# Reading a minibinder's interface with a RidA family protein

The target is a RidA family protein from Alphaproteobacteria, and the binder is a 91-residue minibinder.

Target sequence: MPDGSQNPISTAIRAGDFGFISGLMPKDDDGQLVTGDITHQTEAVMKRLQATGERAGCRMEDVVKCTVWLTHPEDFAEFNRIYASYFSEPLPARSAVRADLLLPGVRVEIEATCHKPRSRVYPNTHG

Starting binder: NNPDYVPALSPAAERKVIKAIQADMVEVKKAIEKLKNSPDAGSPETQAKIAALMDDLDDLMTMLKANKKQLAKLEAREAAGKGYSPSDLYN

This is the structural model for those sequences.
């Protein structure tokens, strides 16, 4: 936050065997919003999903559910093509819906849940 | 249950996450070494436990690498004077 305060949400959080990844908008490595067509935005948001998952101990193969918000239904086919390239069988369960999003120019937002069991609960990362 | 979380934009919070991962890695390595030195180390049951702990360690190592990469990005943004934008209020 510009005033030094934390954003009031977690980007990802683990609870036991599950990881919950916050809804992500398309941003680049500098944290700047990626605008432009759905191709550029989907590549950015899927790259972020993968990186954010890894920070929480979840690989793309561990993702079991996604929710996708698209502002433009005509984007679905191209979104879907790129989205599919980030997963292998079995694919995550998915909801994909048309919705307005909070920032101008943003065409896509995605959140995910992963399942990554561990042999024990670790006291410092709690999963 | 105290779930772990991944901070949005804080180098200090990211450093805390890294330390937590490192501490759990120490615990996993100790558990592996104990099983390897046990009288039943050669048994299929003990070998299965070691394999499960090695998988846990691989996950923690992946987490560590990813979080160190994130810390480096946040430190570079801070050093470059790239502060928050309006989009920083949203993931």
């Amino acid at each position: 936050m510009p005033d030094g305060s934390q954003n009031p949400i977690s980007t990802a959080i683990r609870a036991g065997d599950f990881g919950f990844i916050s809804g992500l908008m398309p941003k680049d490595d500098d944290g700047q919003l990626v605008t432009g067509d759905i191709t550029h935005q989907t590549e950015a948001v899927m790259k972020r999903l993968q990186a954010t998952g890894e920070r929480a101990g979840c690989r793309m193969e561990d993702v079991v559910k996604c929710t996708v918000w698209l502002t433009h239904p005509e984007d679905f086919a191209e979104f879907n093509r790129i989205y599919a390239s980030y997963f292998s069988e079995p694919l995550p369960a998915r909801s994909a819906v048309r919705a307005d999003l909070l920032l101008p120019g943003v065409r896509v937002e995605i959140e995910a849940t992963c399942h990554k069991p561990r042999s024990r609960v670790y006291p410092n990362t709690h999963g | 249950n105290n779930p772990d979380y991944v901070p949005a934009l804080s180098p200090a919070a990211e450093r805390k996450v890294i330390k937590a991962i490192q501490a759990d890695m120490v615990e996993v390595k100790k558990a592996i070494e104990k099983l390897k030195n046990s009288p039943d180390a050669g048994s299929p049951e003990t070998q299965a436990k070691i394999a499960a702990l090695m998988d846990d360690l691989d996950d923690l190592m992946t987490m560590l690498k990813a979080n160190k990469k994130q810390l480096a990005k946040l430190e570079a943004r801070e050093a470059a004077g790239k502060g928050y934008s309006p989009s920083d209020l949203y993931n």

The starting design lays a short N-terminal strand alongside target residues T11 to R14. Its first helix meets the target's C-terminal tail, its second crosses target E54 to G57, and its closing loop reaches target M25 and K27. Target residues are always labelled as such; all others are the binder's.

All structures and binding effects here are computed, and none has been tested by experiment.

## The N-terminal strand

Y5 rests against target S10 and I13. What happens when Y5F removes its hydroxyl?

Prediction: affinity is essentially unchanged, and the starting design stays. F5 keeps no steady hold on the target, which suggests that the tyrosine's contacts contribute little in this pose.

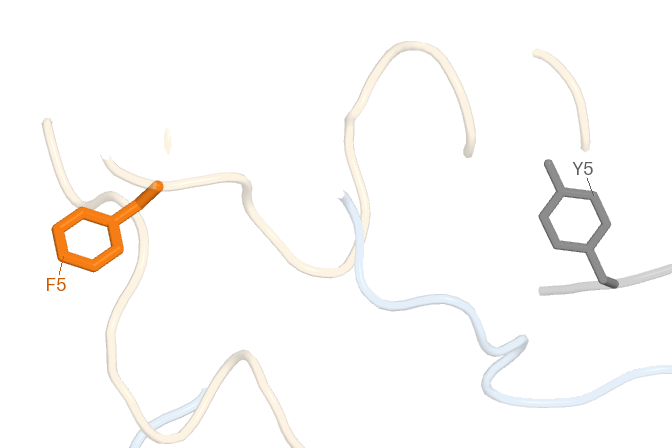
Y5F, with no target residue near enough to draw; close-ups show the old side chain in gray, the new in orange and target residues in blue. Throughout, dashed lines are the polar contacts of just the one model drawn; the discussion ignores those that don't recur across predictions.

How does a flexible side chain, Y5M, compare with the ring lying on target S10 and I13?

Prediction: the variant binds about as well and is not kept. M5 still touches target I13, so an aromatic ring appears unnecessary at this stage.

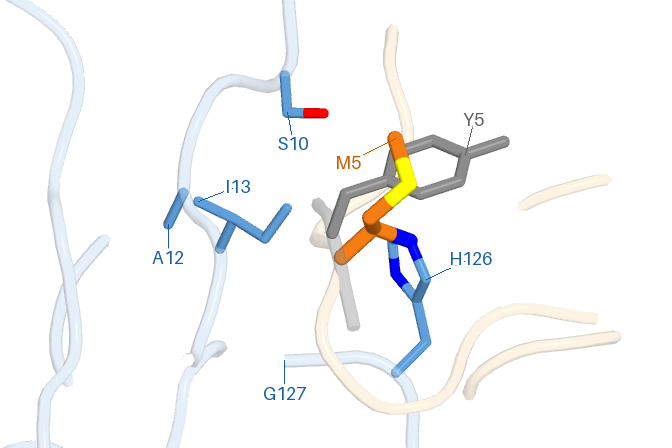
Y5M with target S10, A12, I13, H126 and G127.

P7 makes a backbone hydrogen bond to target R55. What does P7F do to this strand?

Prediction: affinity increases, and this becomes the best design so far. F7 pairs its backbone with target T11 and A12 and lies against target A12, R55 and A56. Nearby, Y5 gains backbone pairing with target R14, and D4 a salt bridge to target R118. Phenylalanine offers the backbone NH that proline lacks, plus a broad nonpolar face, and both probably help seat the strand.

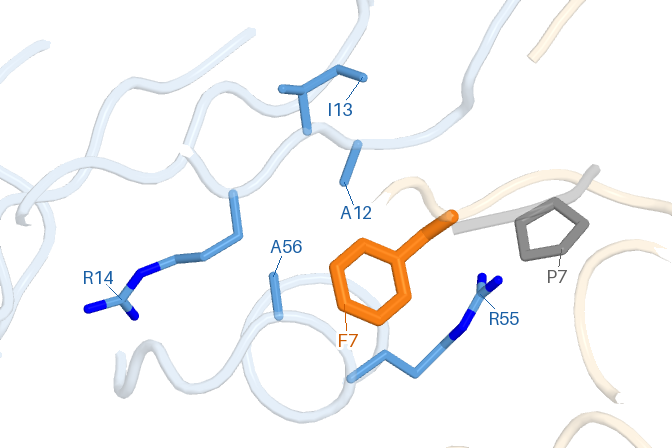
P7F with target A12, I13, R14, R55 and A56.

With F7 in place, Y5 both pairs with and leans on target R14. What follows from Y5A?

Prediction: this variant binds worse and is dropped. A5 only grazes target A12 and I13, and both its pairing with target R14 and the D4 salt bridge disappear. A substantial side chain may help hold the strand in place, which would fit the earlier tolerance of phenylalanine and methionine, although those were tried without F7.

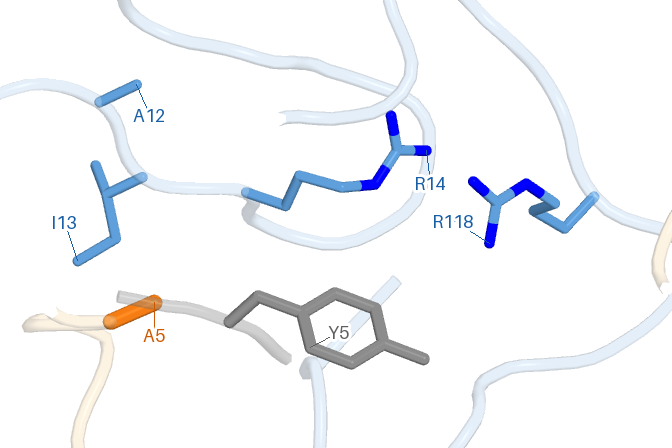
Y5A with target A12, I13, R14 and R118.

## The helices

In the second helix, M63 covers target A56 and G57. How does M63K fare?

Prediction: affinity decreases sharply, and methionine stays. The model cannot place this variant with confidence, so its contacts cannot be read. Plausibly, a charge is costly against a small, uncharged patch that methionine covers well.

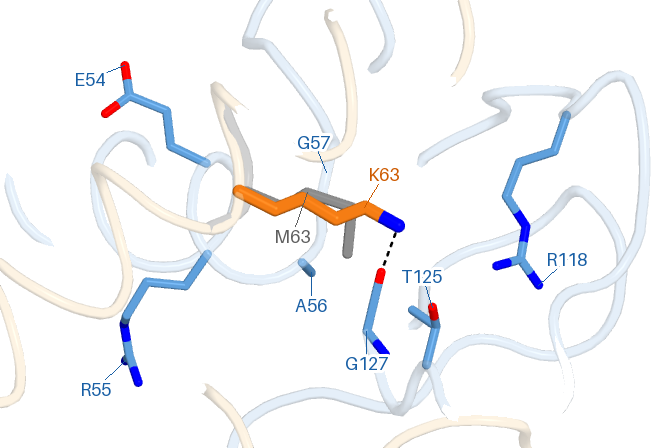
M63K with target E54, R55, A56, G57, R118, T125 and G127.

E27, in the first helix, touches target N124. What is the effect of E27H?

Prediction: there is no real change, and the replacement is set aside. H27 meets target T125 instead, apparently an even exchange along the target's tail.

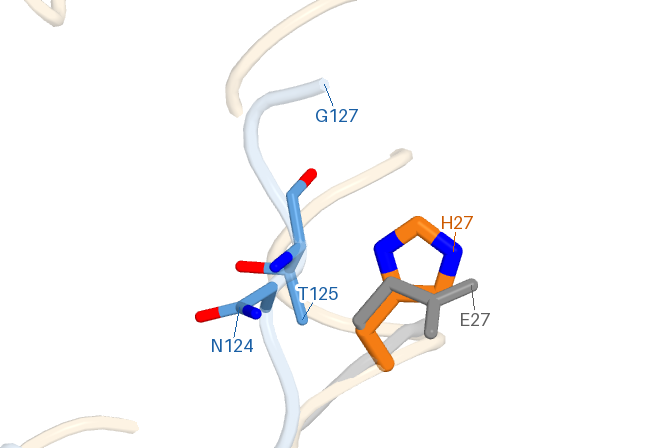
E27H with target N124, T125 and G127.

And if E27A shortens the side chain that reaches target N124?

Prediction: the designs rank about level, so E27 remains. A27 merely brushes target T125, while D24 gains a hydrogen bond to that residue. With glutamate, histidine and alanine all comparable, position 27 seems to matter little.

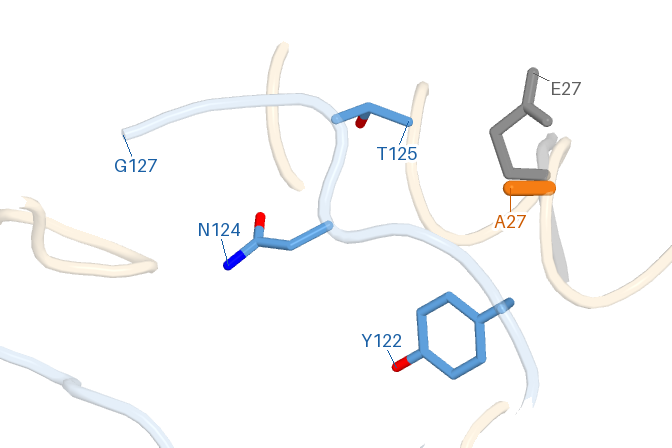
E27A with target Y122, N124, T125 and G127.

Back in the second helix, N67 lies against target R55 and hydrogen-bonds to its backbone. What does one extra methylene, N67Q, do?

Prediction: the variant is far inferior by the score and is discarded. Q67 still touches target R55, but hydrogen-bonds to its side chain instead of its backbone. The site may be too tightly fitted for a longer residue, even one with the same amide.

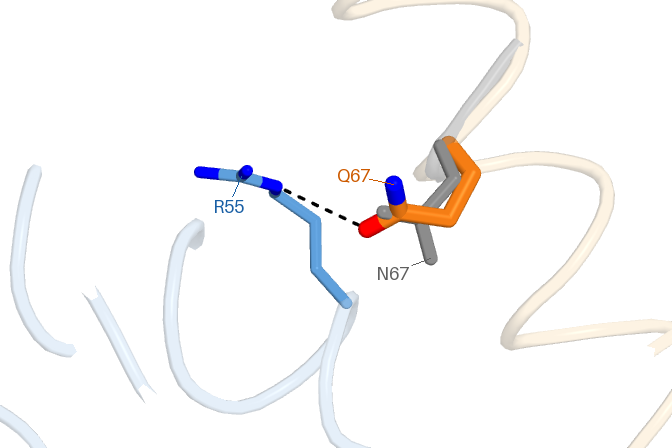
N67Q with target R55.

## The loops and the second helix

L89, in the closing loop, contacts target M1. What comes of L89F?

Prediction: affinity holds roughly steady, and leucine is retained. F89 reaches target P2 as well as target M1, but covering more of a probably mobile chain end seems to earn little.

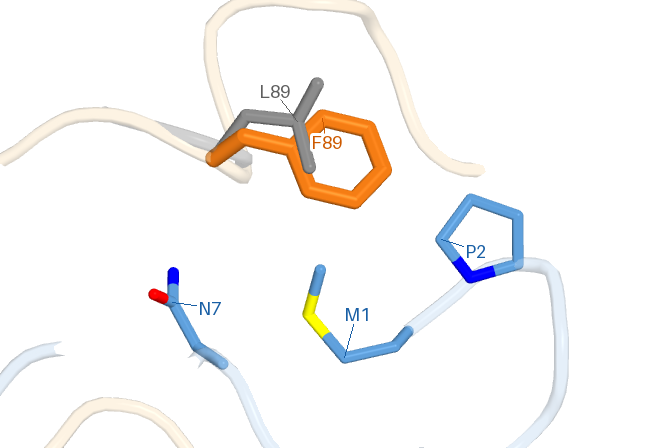
L89F with target M1, P2 and N7.

Just past the strand, L9 makes only glancing contact with target T11. How does L9D change things?

Prediction: the variant binds better and becomes the best design so far. D9 hydrogen-bonds to target T11 and forms salt bridges with target R48 and R55, although N91 loses its hold on target T11. A carboxylate likely suits this polar, positively charged corner better than an underused leucine.

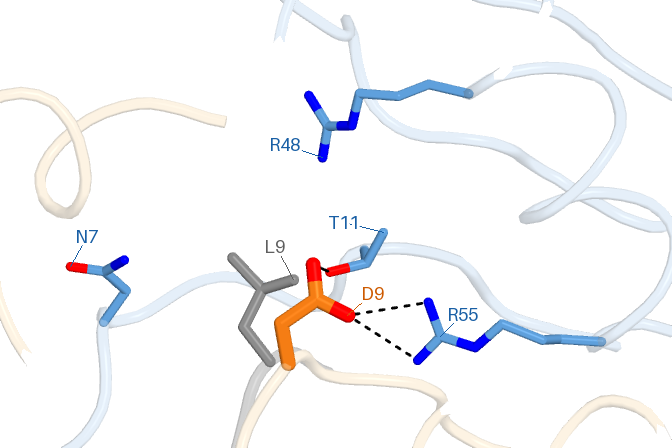
L9D with target N7, T11, R48 and R55.

In the second helix, A52 makes a backbone hydrogen bond to target S119, and D59 a salt bridge to target K116. What do A52G and D59T do together?

Prediction: the pair is superior by the score, and both are carried forward. G52 hardly meets target S119, T59 settles against target G57, and D56 gains contact with target R118. The helix may sit more comfortably, but the contacts do not clearly explain the gain, and neither replacement can be credited alone.

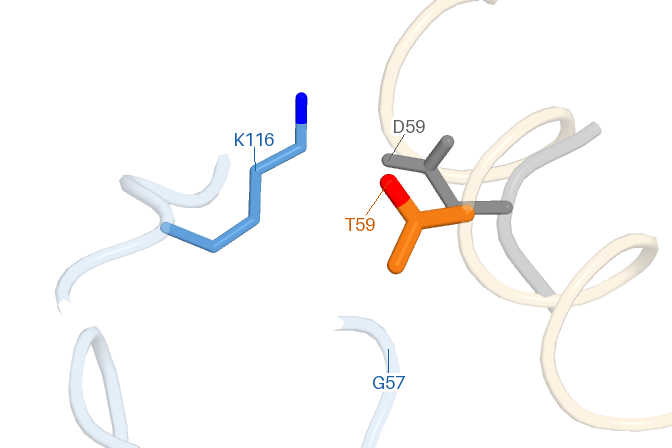
D59T, made together with A52G, with target G57 and K116.

Y84, in the closing loop, lies on target M1 and P2. What does Y84S do?

Prediction: affinity is about the same, and the variant is not adopted. S84 just skims target Q6, and L89 also lets go of target M1. Packing against the target's N-terminus appears dispensable.

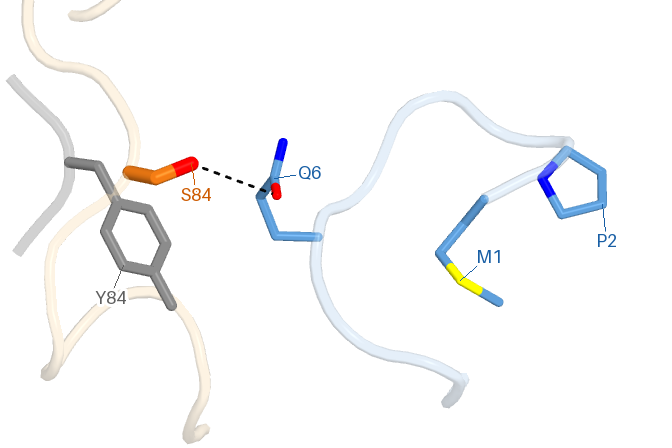
Y84S with target M1, P2 and Q6.

## Across the interface

N67 holds the backbone of target R55, while Y84 covers target M1 and P2. What results from combining N67H and Y84E?

Prediction: binding is much worse, and neither is kept. H67 preserves both the packing and the backbone hydrogen bond with target R55, while E84 finds no lasting partner. Given N67Q and Y84S, extra bulk at 67 is a reasonable suspect, but the new charge at 84 could also contribute. A preserved hydrogen bond does not guarantee preserved predicted affinity.

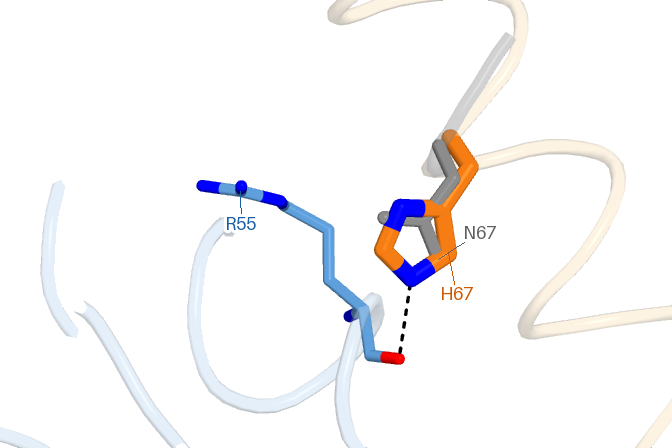
N67H, made together with Y84E, with target R55.

F7 pairs with target T11 and A12 and covers target A12, R55 and A56. The terminal N91 touches target I9 and L24 and hydrogen-bonds to target S22, M25 and R48. How do F7P and N91Q fare together?

Prediction: affinity decreases, so the best design so far stands. P7 makes backbone hydrogen bonds to target T11 and R55, but the ring's packing is gone, as is Y5's pairing with target R14. Q91 shifts its side-chain hydrogen bond from target S22 to target T11. Undoing P7F probably accounts for some of the loss, though the effect of N91Q is not isolated.

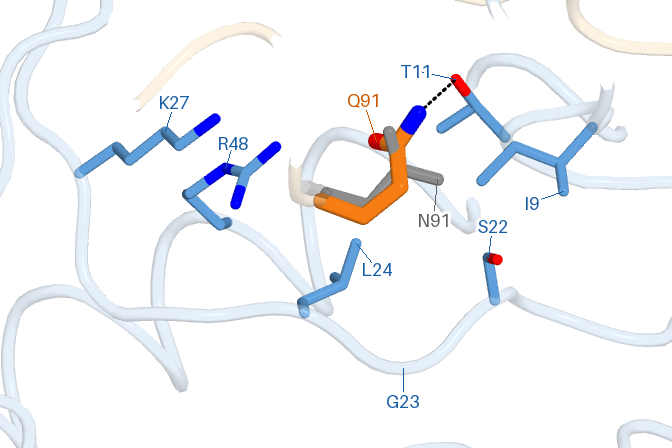
N91Q, made together with F7P, with target I9, T11, S22, G23, L24, K27 and R48.

Y90 nestles against target M25, L102 and L103, with a backbone hydrogen bond to target K27. What does Y90R bring?

Prediction: the ranking hardly moves, and tyrosine stays. R90 loses target L103, keeps the other contacts and adds a salt bridge to target E109. Its long aliphatic stem and charged tip may together compensate for the ring.

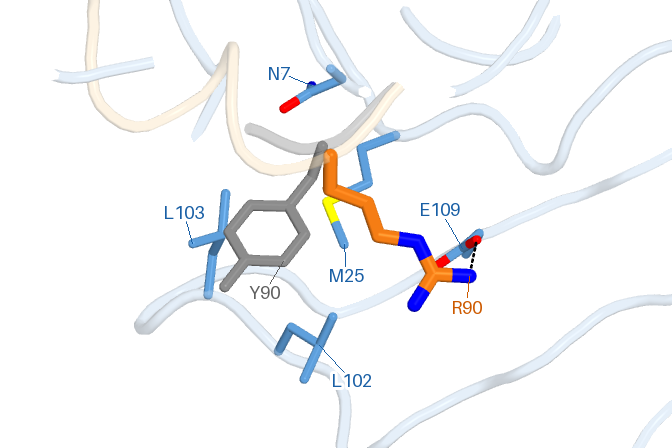
Y90R with target N7, M25, L102, L103 and E109.

K49, in the second helix, scarcely reaches target V121, and Y84 still lies on target M1 and P2. What about K49Q with Y84S?

Prediction: affinity is little changed, and the pair is left out. Q49 has no stable target contact, and S84 only brushes target G4 and S5. Both positions appear peripheral.

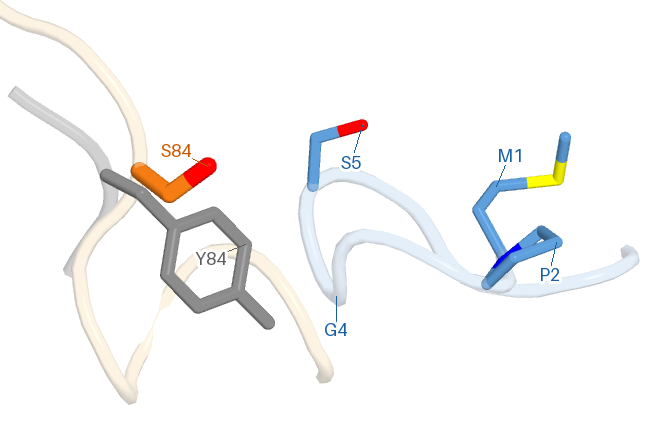
Y84S, made together with K49Q, with target M1, P2, G4 and S5.

## What this target wants

The best design overall carries P7F, L9D, A52G and D59T. It is predicted to bind far better than the start, and its interface is modelled with confidence.

Final binder: NNPDYVFADSPAAERKVIKAIQADMVEVKKAIEKLKNSPDAGSPETQAKIAGLMDDLDTLMTMLKANKKQLAKLEAREAAGKGYSPSDLYN

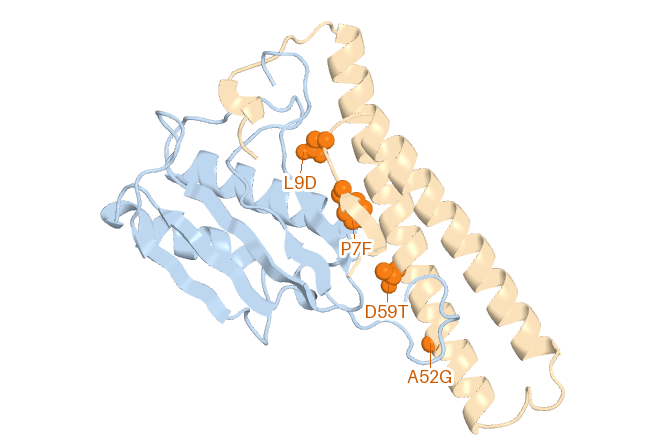
The final complex, with the target in pale blue, the binder in pale orange and side chains that differ from the start as orange spheres.

The predictions favor a strand paired along target T11 to R14, with a sizeable side chain at 5 and phenylalanine at 7. They also favor surrounding target R55 and its neighbors: aspartate at 9 for the charge, compact asparagine at 67 for the backbone, and nonpolar methionine at 63 over target A56 and G57. G52 and T59 are supported only as a pair.

The closing loop adds backbone hydrogen bonds, and position 90 accepts either tyrosine or arginine against target M25 and L102. Positions 27, 49, 84 and 89 look more forgiving, though glutamate at 84 remains in doubt. The predictions argue against alanine at 5, proline at 7 and, most strongly, lysine at 63 or a longer side chain at 67.